Q: The target is a bacterial transcription regulator PadR N-terminal domain-containing protein.

Target sequence: MKRLRKPSPQAVSLFAALVLSPSEWRHGYDLSRETGLSSGTLYPLLARWKSAGFLDAEWRASAEAGRPPRQVYRLTAEGLAAARAATRARLPTTTFKEVTA

Starting minibinder: MSKKEKEKGAILAILYLYFQRVANGEEKNPKEALKSIYNEIKSLDPEEFYEFLEDLLDDADEILKELKERAKYMPPEYKEVFDELLKEYDKIQ

The predicted pose of the binder on its target:
Amino acid sequence: MKRLRKPSPQAVSLFAALVLSPSEWRHGYDLSRETGLSSGTLYPLLARWKSAGFLDAEWRASAEAGRPPRQVYRLTAEGLAAARAATRARLPTTTFKEVTA
Amino acid sequence: MSKKEKEKGAILAILYLYFQRVANGEEKNPKEALKSIYNEIKSLDPEEFYEFLEDLLDDADEILKELKERAKYMPPEYKEVFDELLKEYDKIQ
């Protein structure tokens, strides 16, 4: 019996995208583009994690006429802890690239 | 899953994914949206796809309630297709 459970690579990718801006509400479309996950992979994960208490979801009105509202997602406190555990690798030097850029 | 459950789940998945694509404005018309969804579903691992169907069916009432309430904001041609899919879903009992 394993002591620790590893989420799928797809799940880790989604956690990583969400943990980068944990206080931000994110659209599924933007998460799809950031992770490279197709809708058929992404939305099942979002739905499952919301049901499990890892995500909060809210409906937001569309800025464009003739479109229905879209859901936005954000990690719950429990979700954030899980995301940090799943994505323990940090890139502390990535944001310290040359300041002249 | 039974044959009926697979059929019902597949339509629910199409309704769910269709709604997202319409909300995002991803395709120029409903036919292109459905074609994209069909191609995407065909590319999924069958076992993962059936797990997705089971998850949707477990929450079907809530999912449909939320989608139906918000589908009224769709452009008419997209709404017509949503309603047709919903009728197909309701036929399977």

A: All structures and outcomes here are a model's predictions, plausible but unmeasured.

Q: The first candidate carries p.Arg21Asp in helix 1, with p.Glu51Arg and p.Tyr73Ile in helix 3. The old residues respectively graze target Ser39, graze Arg48, and rest on Pro68 and Pro69. How does recognition change?

A: Predicted recognition worsens, so the start remains the parent sequence. Binder Arg51 crowds target Arg48, probably repelling it, while the smaller Ile73 loses target Pro69.

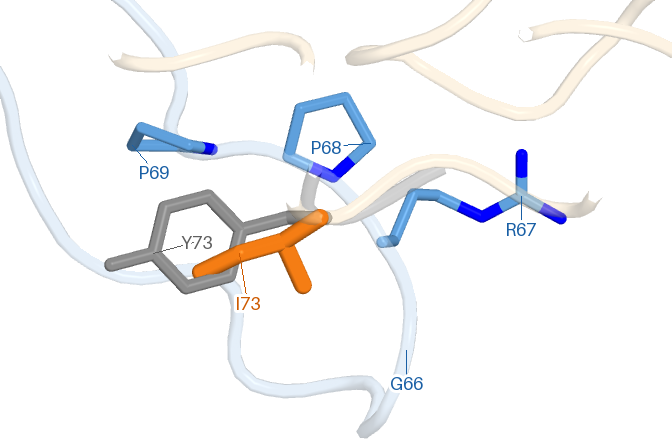
Edit p.Tyr73Ile is shown with the old side chain gray, the new orange, and target residues including Pro68 and Pro69 blue. The close-ups each come from a single predicted structure, whose polar contacts are dashed; the discussion ignores those that don't recur across predictions.

Q: Binder Glu5 in helix 1 has no stable contact, while loop residues Leu44 and Pro75 touch target Gly40 and Gly66 respectively. Are p.Glu5Lys, p.Leu44Ile and p.Pro75Lys bad news?

A: No, the prediction is neutral, and the parent sequence stays. Both contacts persist, and a new backbone hydrogen bond from Lys75 to target Gly66 brings no evident gain.

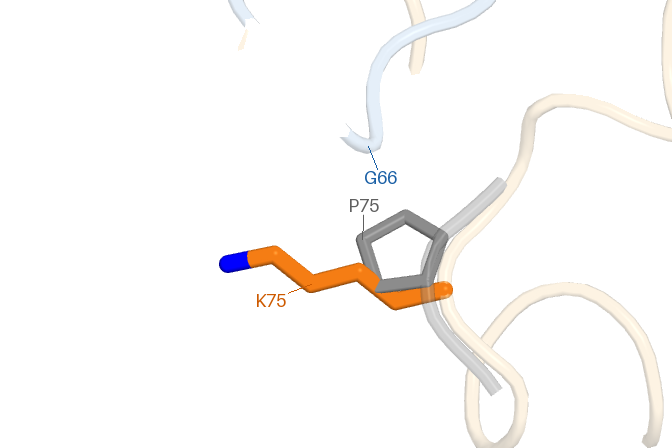
Edit p.Pro75Lys appears beside target Gly66.

Q: Would ordering p.Gln20His, p.Asn24Asp and p.Pro75Tyr give me a better binder? In helix 1, Gln20 touches target Tyr43, while Asn24 touches target Tyr29 and hydrogen-bonds to target Arg67 and Arg70.

A: Yes, a better predicted binder, which becomes the parent sequence. His20 adds target Gln71, Asp24 hydrogen-bonds to target Tyr43, and Tyr75 lies against target Ala65 and Gly66, bonding to their backbone. Any of these could contribute.

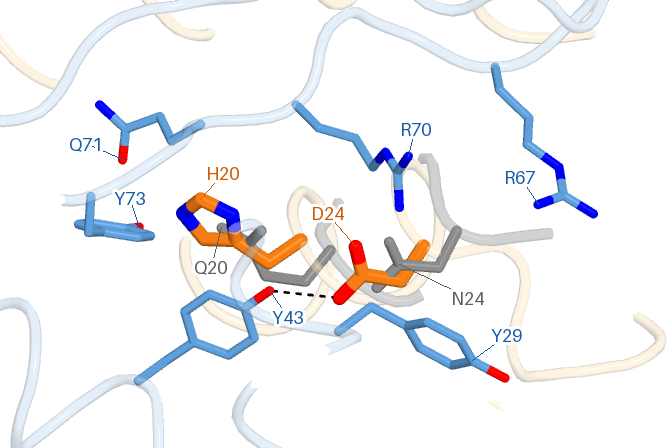
Edits p.Asn24Asp and p.Gln20His appear with target Tyr29, Tyr43 and Gln71.

Q: Binder Phe19 (helix 1) and Arg70 (helix 3) both touch target Trp59, plus Pro68 and Pro69 respectively. Is a candidate with p.Phe19Tyr, p.Arg70Asn and p.Tyr75Lys a poorer binder?

A: No, it is modelled as equivalent, and is not kept. Tyr19 hydrogen-bonds to target Pro69's backbone, perhaps offsetting the bonds lost with Tyr75.

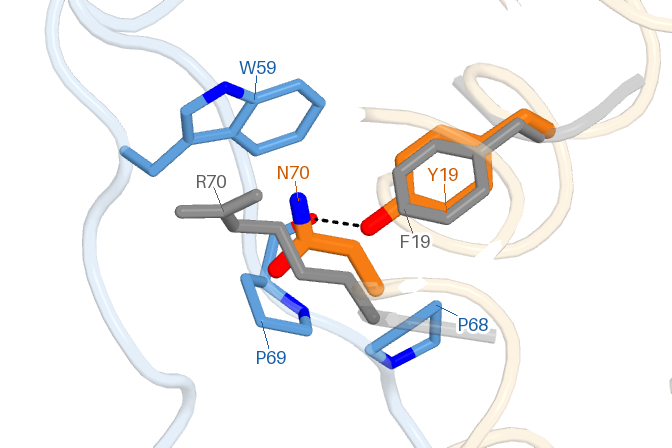
Edits p.Phe19Tyr and p.Arg70Asn appear with target Trp59, Pro68 and Pro69.

Q: How do p.His20Gln, p.Glu48Asp and p.Arg70Asn alter recognition? His20 touches target Tyr43 and Gln71; Glu48 in helix 3 has no regular partner.

A: Recognition is predicted to worsen. Asn70 preserves its position's contacts, but Gln20 loses target Gln71, a plausible cause.

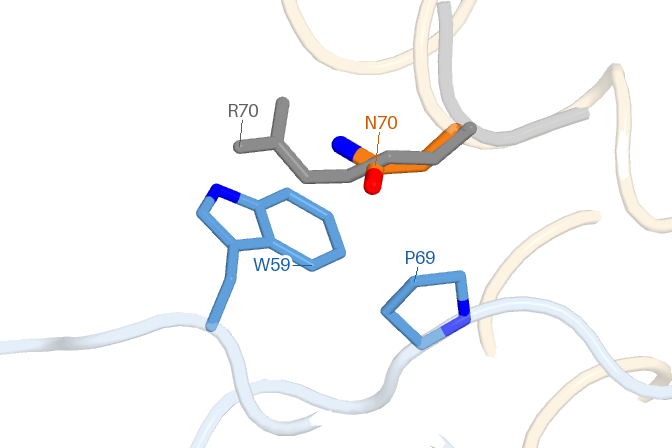
Edit p.Arg70Asn appears with target Trp59 and Pro69.

Q: Are p.Phe19Gln, p.Val22Asn, p.Glu48Leu and p.Glu66Gln bad news? Like Phe19, Val22 in helix 1 meets target Pro68; Glu66 in helix 3 hydrogen-bonds to target Trp59.

A: Yes, predicted binding suffers greatly. Polar Gln19 and Asn22 scarcely reach the target, and Gln66 loses the hydrogen bond. Lost nonpolar packing probably outweighs Leu48's new contact with target Pro44.

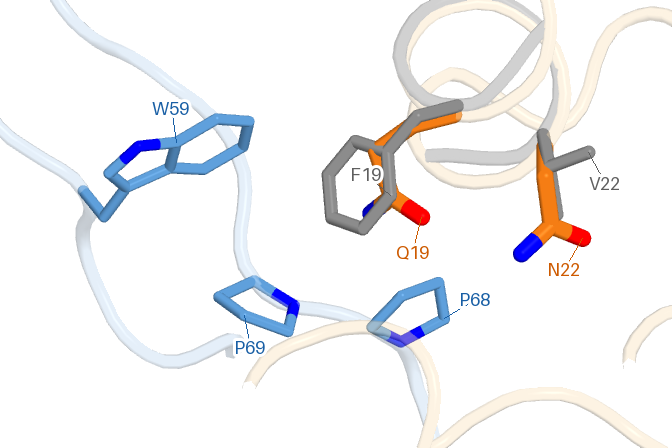
Edits p.Phe19Gln and p.Val22Asn appear with target Trp59, Pro68 and Pro69.

Q: Binder Asp24 bonds to target Tyr43, and Glu51 now forms a salt bridge with target Arg48. Would p.Asp24Asn, p.Glu48Lys and p.Glu51Asp give me a better binder?

A: No, an equivalent one by prediction, so the parent sequence stands. Lys48 and Asp51 only skim the target. Asn24 keeps the hydrogen bond, suggesting that charge is dispensable there.

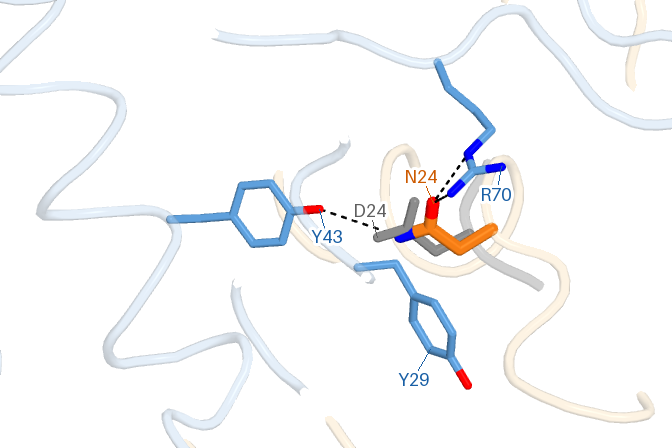
Edit p.Asp24Asn appears with target Tyr29, Tyr43 and Arg70.

Q: Is the candidate with p.Ala23Gly, p.Glu40Gln and p.Asp58Glu poorer? Ala23 (helix 1) touches target Pro68, Glu40 (helix 2) bonds to target Ser38 and Gly40, and Asp58 (helix 3) pairs with target Lys2.

A: Yes, a poorer binder is expected. Gly23 loses packing, Glu58 loses the salt bridge, and Gln40 trades target Ser38 for Ser39. Glycine may also loosen the helix.

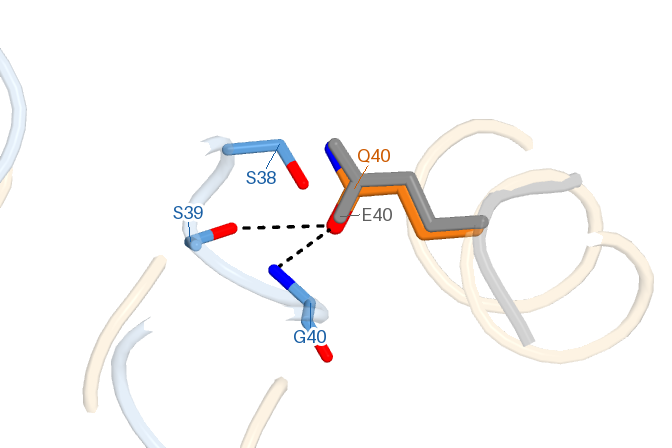
Edit p.Glu40Gln appears with target Ser38, Ser39 and Gly40.

Q: How does recognition respond when p.Phe19Tyr and p.Arg70Asn return with p.Lys35Gln and p.Leu44Tyr? Lys35 in helix 2 has no lasting contact, and Leu44 now just brushes target Gly40 and Thr41.

A: Computed recognition improves, making this the parent sequence. Tyr19 and Tyr44 hydrogen-bond to the backbone of target Pro69 and Gly40 respectively. Adding these bonds while retaining Tyr75 may explain the gain.

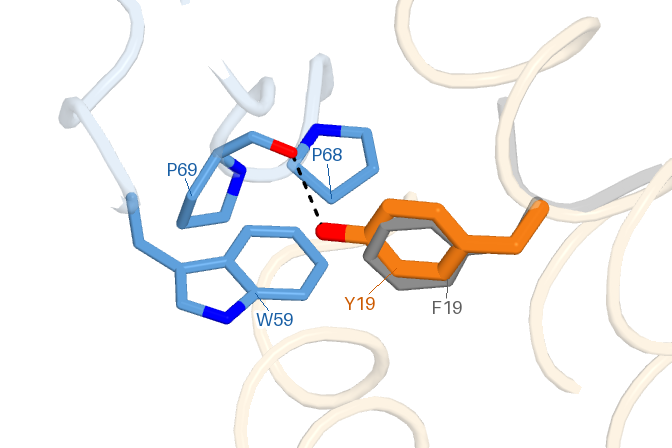
Edit p.Phe19Tyr appears with target Trp59, Pro68 and Pro69.

Q: Do p.Asp24Glu, p.Glu47Asp and p.Leu56Tyr spell bad news? Asp24 meets target Tyr29 and Tyr43; in helix 3, Glu47 lacks a partner and Leu56 grazes target Ala47.

A: Yes, modelled binding falls sharply. Glu24 gains a salt bridge with target Arg70 but loses the Tyr43 bond, perhaps because it is too long. Bulky Tyr56, now against target Pro44, could also disturb the fit.

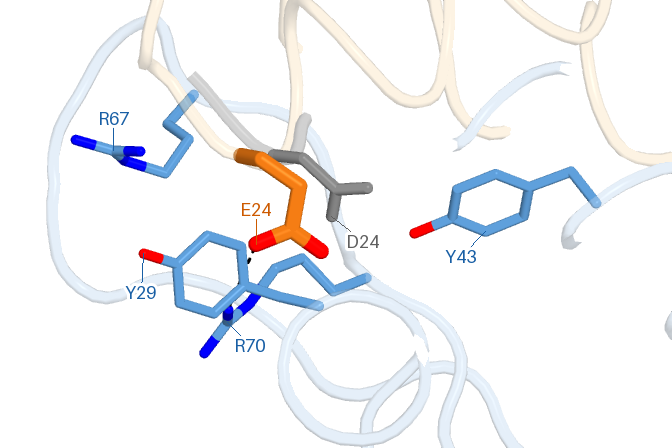
Edit p.Asp24Glu appears with target Tyr29, Tyr43 and Arg70.

Q: Would ordering p.Asp24Ser, p.Tyr44Ser and p.Tyr73Phe get me a better binder? The old residues engage target Tyr29 and Tyr43, Gly40, and Pro68 and Pro69 respectively.

A: No, a far worse one is predicted. Phe73 still covers both prolines, so the likelier cause is the serines, which seem too short to maintain their contacts.

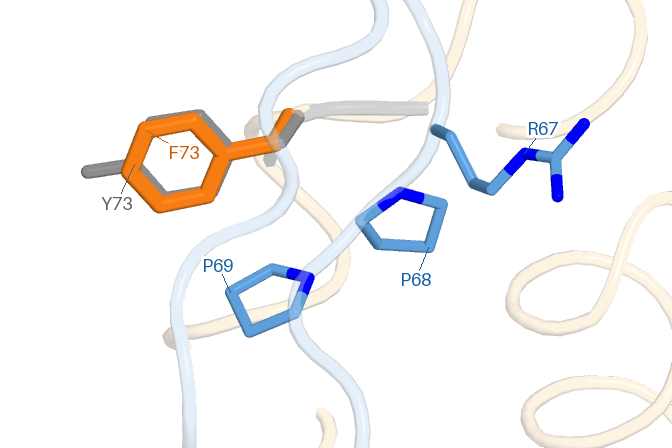
Edit p.Tyr73Phe appears with target Pro68 and Pro69.

Q: Is a candidate with p.His20Tyr, p.Tyr44Lys and p.Tyr73Asp poorer? It replaces those same tyrosines, plus the histidine against target Tyr43 and Gln71.

A: Yes, much poorer in the model. Tyr20 bonds to target Gln71, Lys44 exchanges target Gly40 for Thr41, and Asp73 still touches the prolines. A charge probably suits those nonpolar rings badly, though its effect is not isolated.

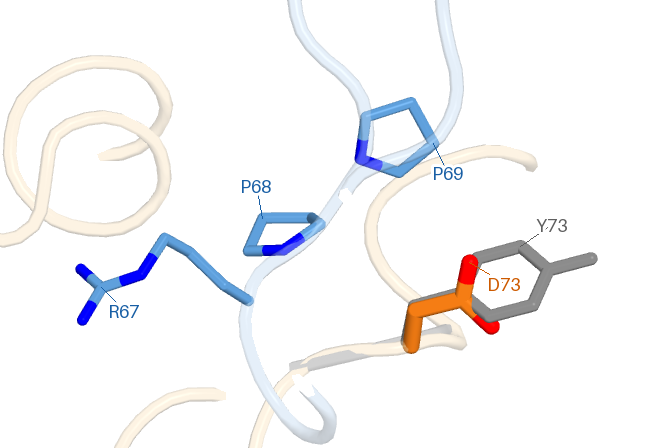
Edit p.Tyr73Asp appears with target Pro68 and Pro69.

Q: How do p.Asp45Ser, p.Glu51Asp and p.Asp55Thr affect recognition? Loop residue Asp45 has no stable contact. In helix 3, Glu51 forms salt bridges with target Arg5 and Arg48, and Asp55 with target Lys2 and Arg48.

A: Predicted recognition improves, and this becomes the parent sequence. Asp51 keeps target Arg48, Thr55 settles against target Ala47, and Ser45 stays unengaged. Threonine's methyl may suit alanine, but the contacts do not readily explain a gain despite lost salt bridges.

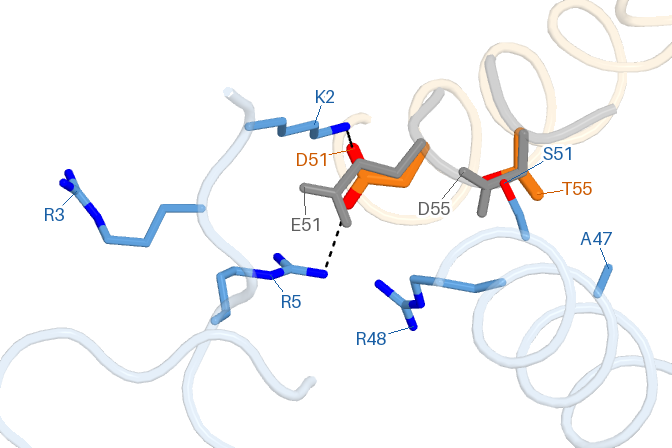
Edits p.Asp55Thr and p.Glu51Asp appear with target Lys2, Arg5, Ala47 and Arg48.

Q: Are p.Tyr16Val, p.Asp24Val and p.Glu26Trp bad news? Tyr16 in helix 1 touches target Ala47, while Asp24 and loop residue Glu26 meet target Tyr29.

A: Yes, expected binding suffers badly. Val24 and Trp26 still touch target Tyr29, but Val16 loses contact and Val24 cannot hydrogen-bond to target Tyr43. Both losses may matter.

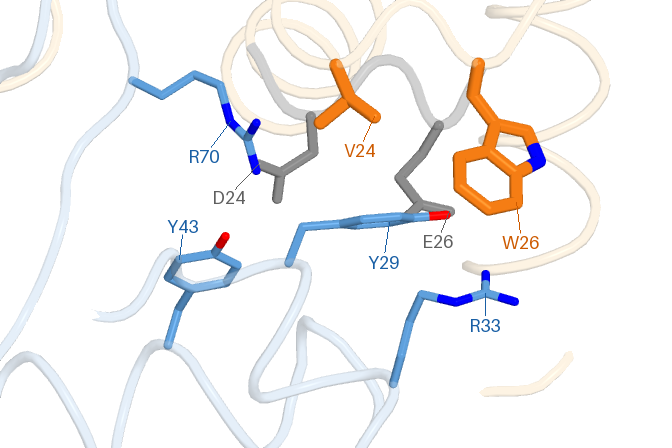
Edits p.Asp24Val and p.Glu26Trp appear with target Tyr29, Tyr43 and Arg70.

Q: Would p.Ala23Gly, p.Glu26Tyr and, in helix 3, p.Leu67Met give me a better binder? The old residues touch target Pro68, Tyr29 and Trp59 respectively.

A: No, the prediction is far worse. Tyr26 keeps its partner, but Gly23 hardly reaches the target and Met67 disengages, probably weakening the nonpolar packing.

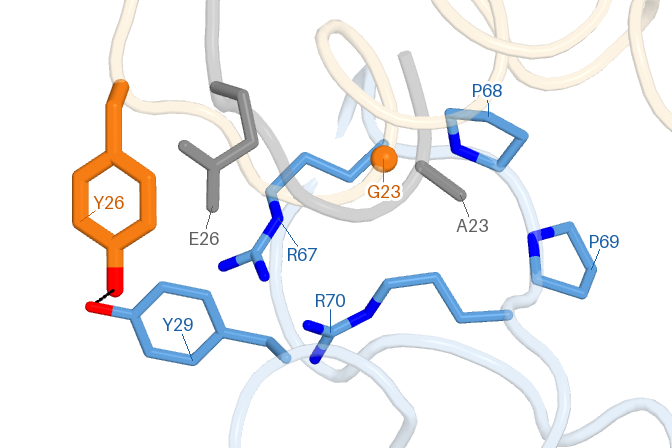
Edits p.Ala23Gly and p.Glu26Tyr appear with target Tyr29 and Pro68.

Q: Is the candidate with p.Asp24Tyr, p.Gly25Asp, p.Tyr44Leu and p.Asn70Leu poorer? Asp24 and Tyr44 bond to target Tyr43 and Gly40, loop residue Gly25 skims target Arg67, and Asn70 touches target Trp59 and Pro69.

A: Yes, it is computed to be far poorer. Tyr24 and Asp25 bond to target Gln71 and Arg67 respectively, and Leu70 keeps its contacts. Losing the bonds to target Tyr43 and Gly40 plausibly outweighs the additions.

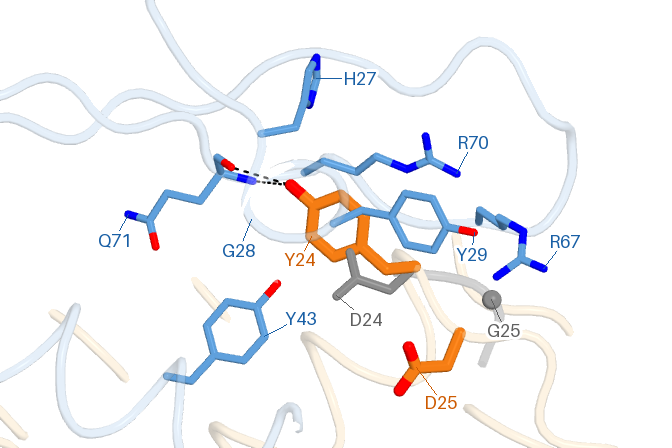
Edits p.Asp24Tyr and p.Gly25Asp appear with target Tyr43, Arg67 and Gln71.

Q: How do p.Glu47Gln, p.Glu66Tyr and p.Tyr75Phe alter recognition? Glu47 grazes target Arg5, Glu66 bonds to target Trp59, and Tyr75 to target Ala65 and Gly66.

A: Modelled recognition worsens. Gln47 changes little, while Tyr66 and Phe75 keep the packing but lose the hydrogen bonds, which probably contribute.

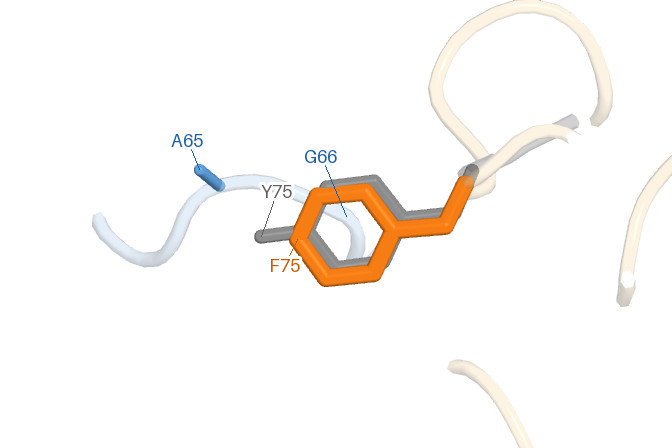
Edit p.Tyr75Phe appears with target Ala65 and Gly66.

Q: Which candidate is best overall?

A: The one carrying p.Phe19Tyr, p.Gln20His, p.Asn24Asp, p.Lys35Gln, p.Leu44Tyr, p.Asp45Ser, p.Glu51Asp, p.Asp55Thr, p.Arg70Asn and p.Pro75Tyr. It is predicted to be far better than the start, with a confidently modelled interface.

Final sequence: MSKKEKEKGAILAILYLYYHRVADGEEKNPKEALQSIYNEIKSYSPEEFYDFLETLLDDADEILKELKENAKYMYPEYKEVFDELLKEYDKIQ

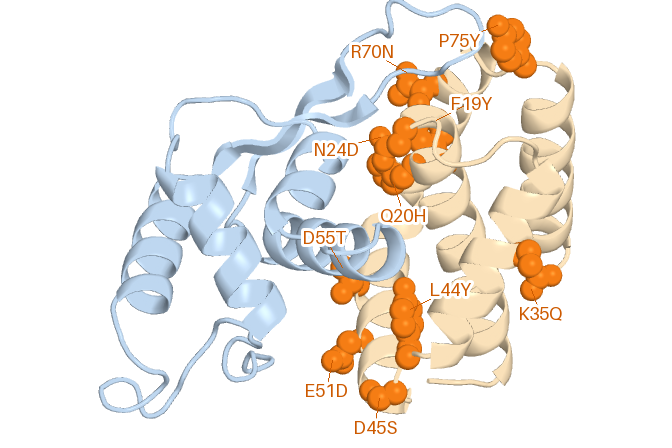
The final complex shows the target pale blue, the binder pale orange, and side chains differing from the start as orange spheres.

Q: What does this target want from a binder?

A: The edits come in groups, so individual preferences are inferences. The predictions favor covering target Trp59, Pro68 and Pro69 with aromatic rings at binder positions 19 and 73, supported by nonpolar Val22, Ala23, Leu67 and Met74. Beside target Tyr43, they favor binder His20 and a short hydrogen-bonding Asp or Asn at 24.

They also favor binder Tyr19, Tyr44 and Tyr75, which combine packing with bonds to the target's backbone, along with Glu66 bonding to target Trp59, an acid at 51 facing target Arg48, and Thr55 against target Ala47.

They disfavor candidates with a positive charge at binder position 51, glycine at 23, no ring at 16, 19 or 73, replacements for Tyr44, or Glu, Ser, Val or Tyr at 24.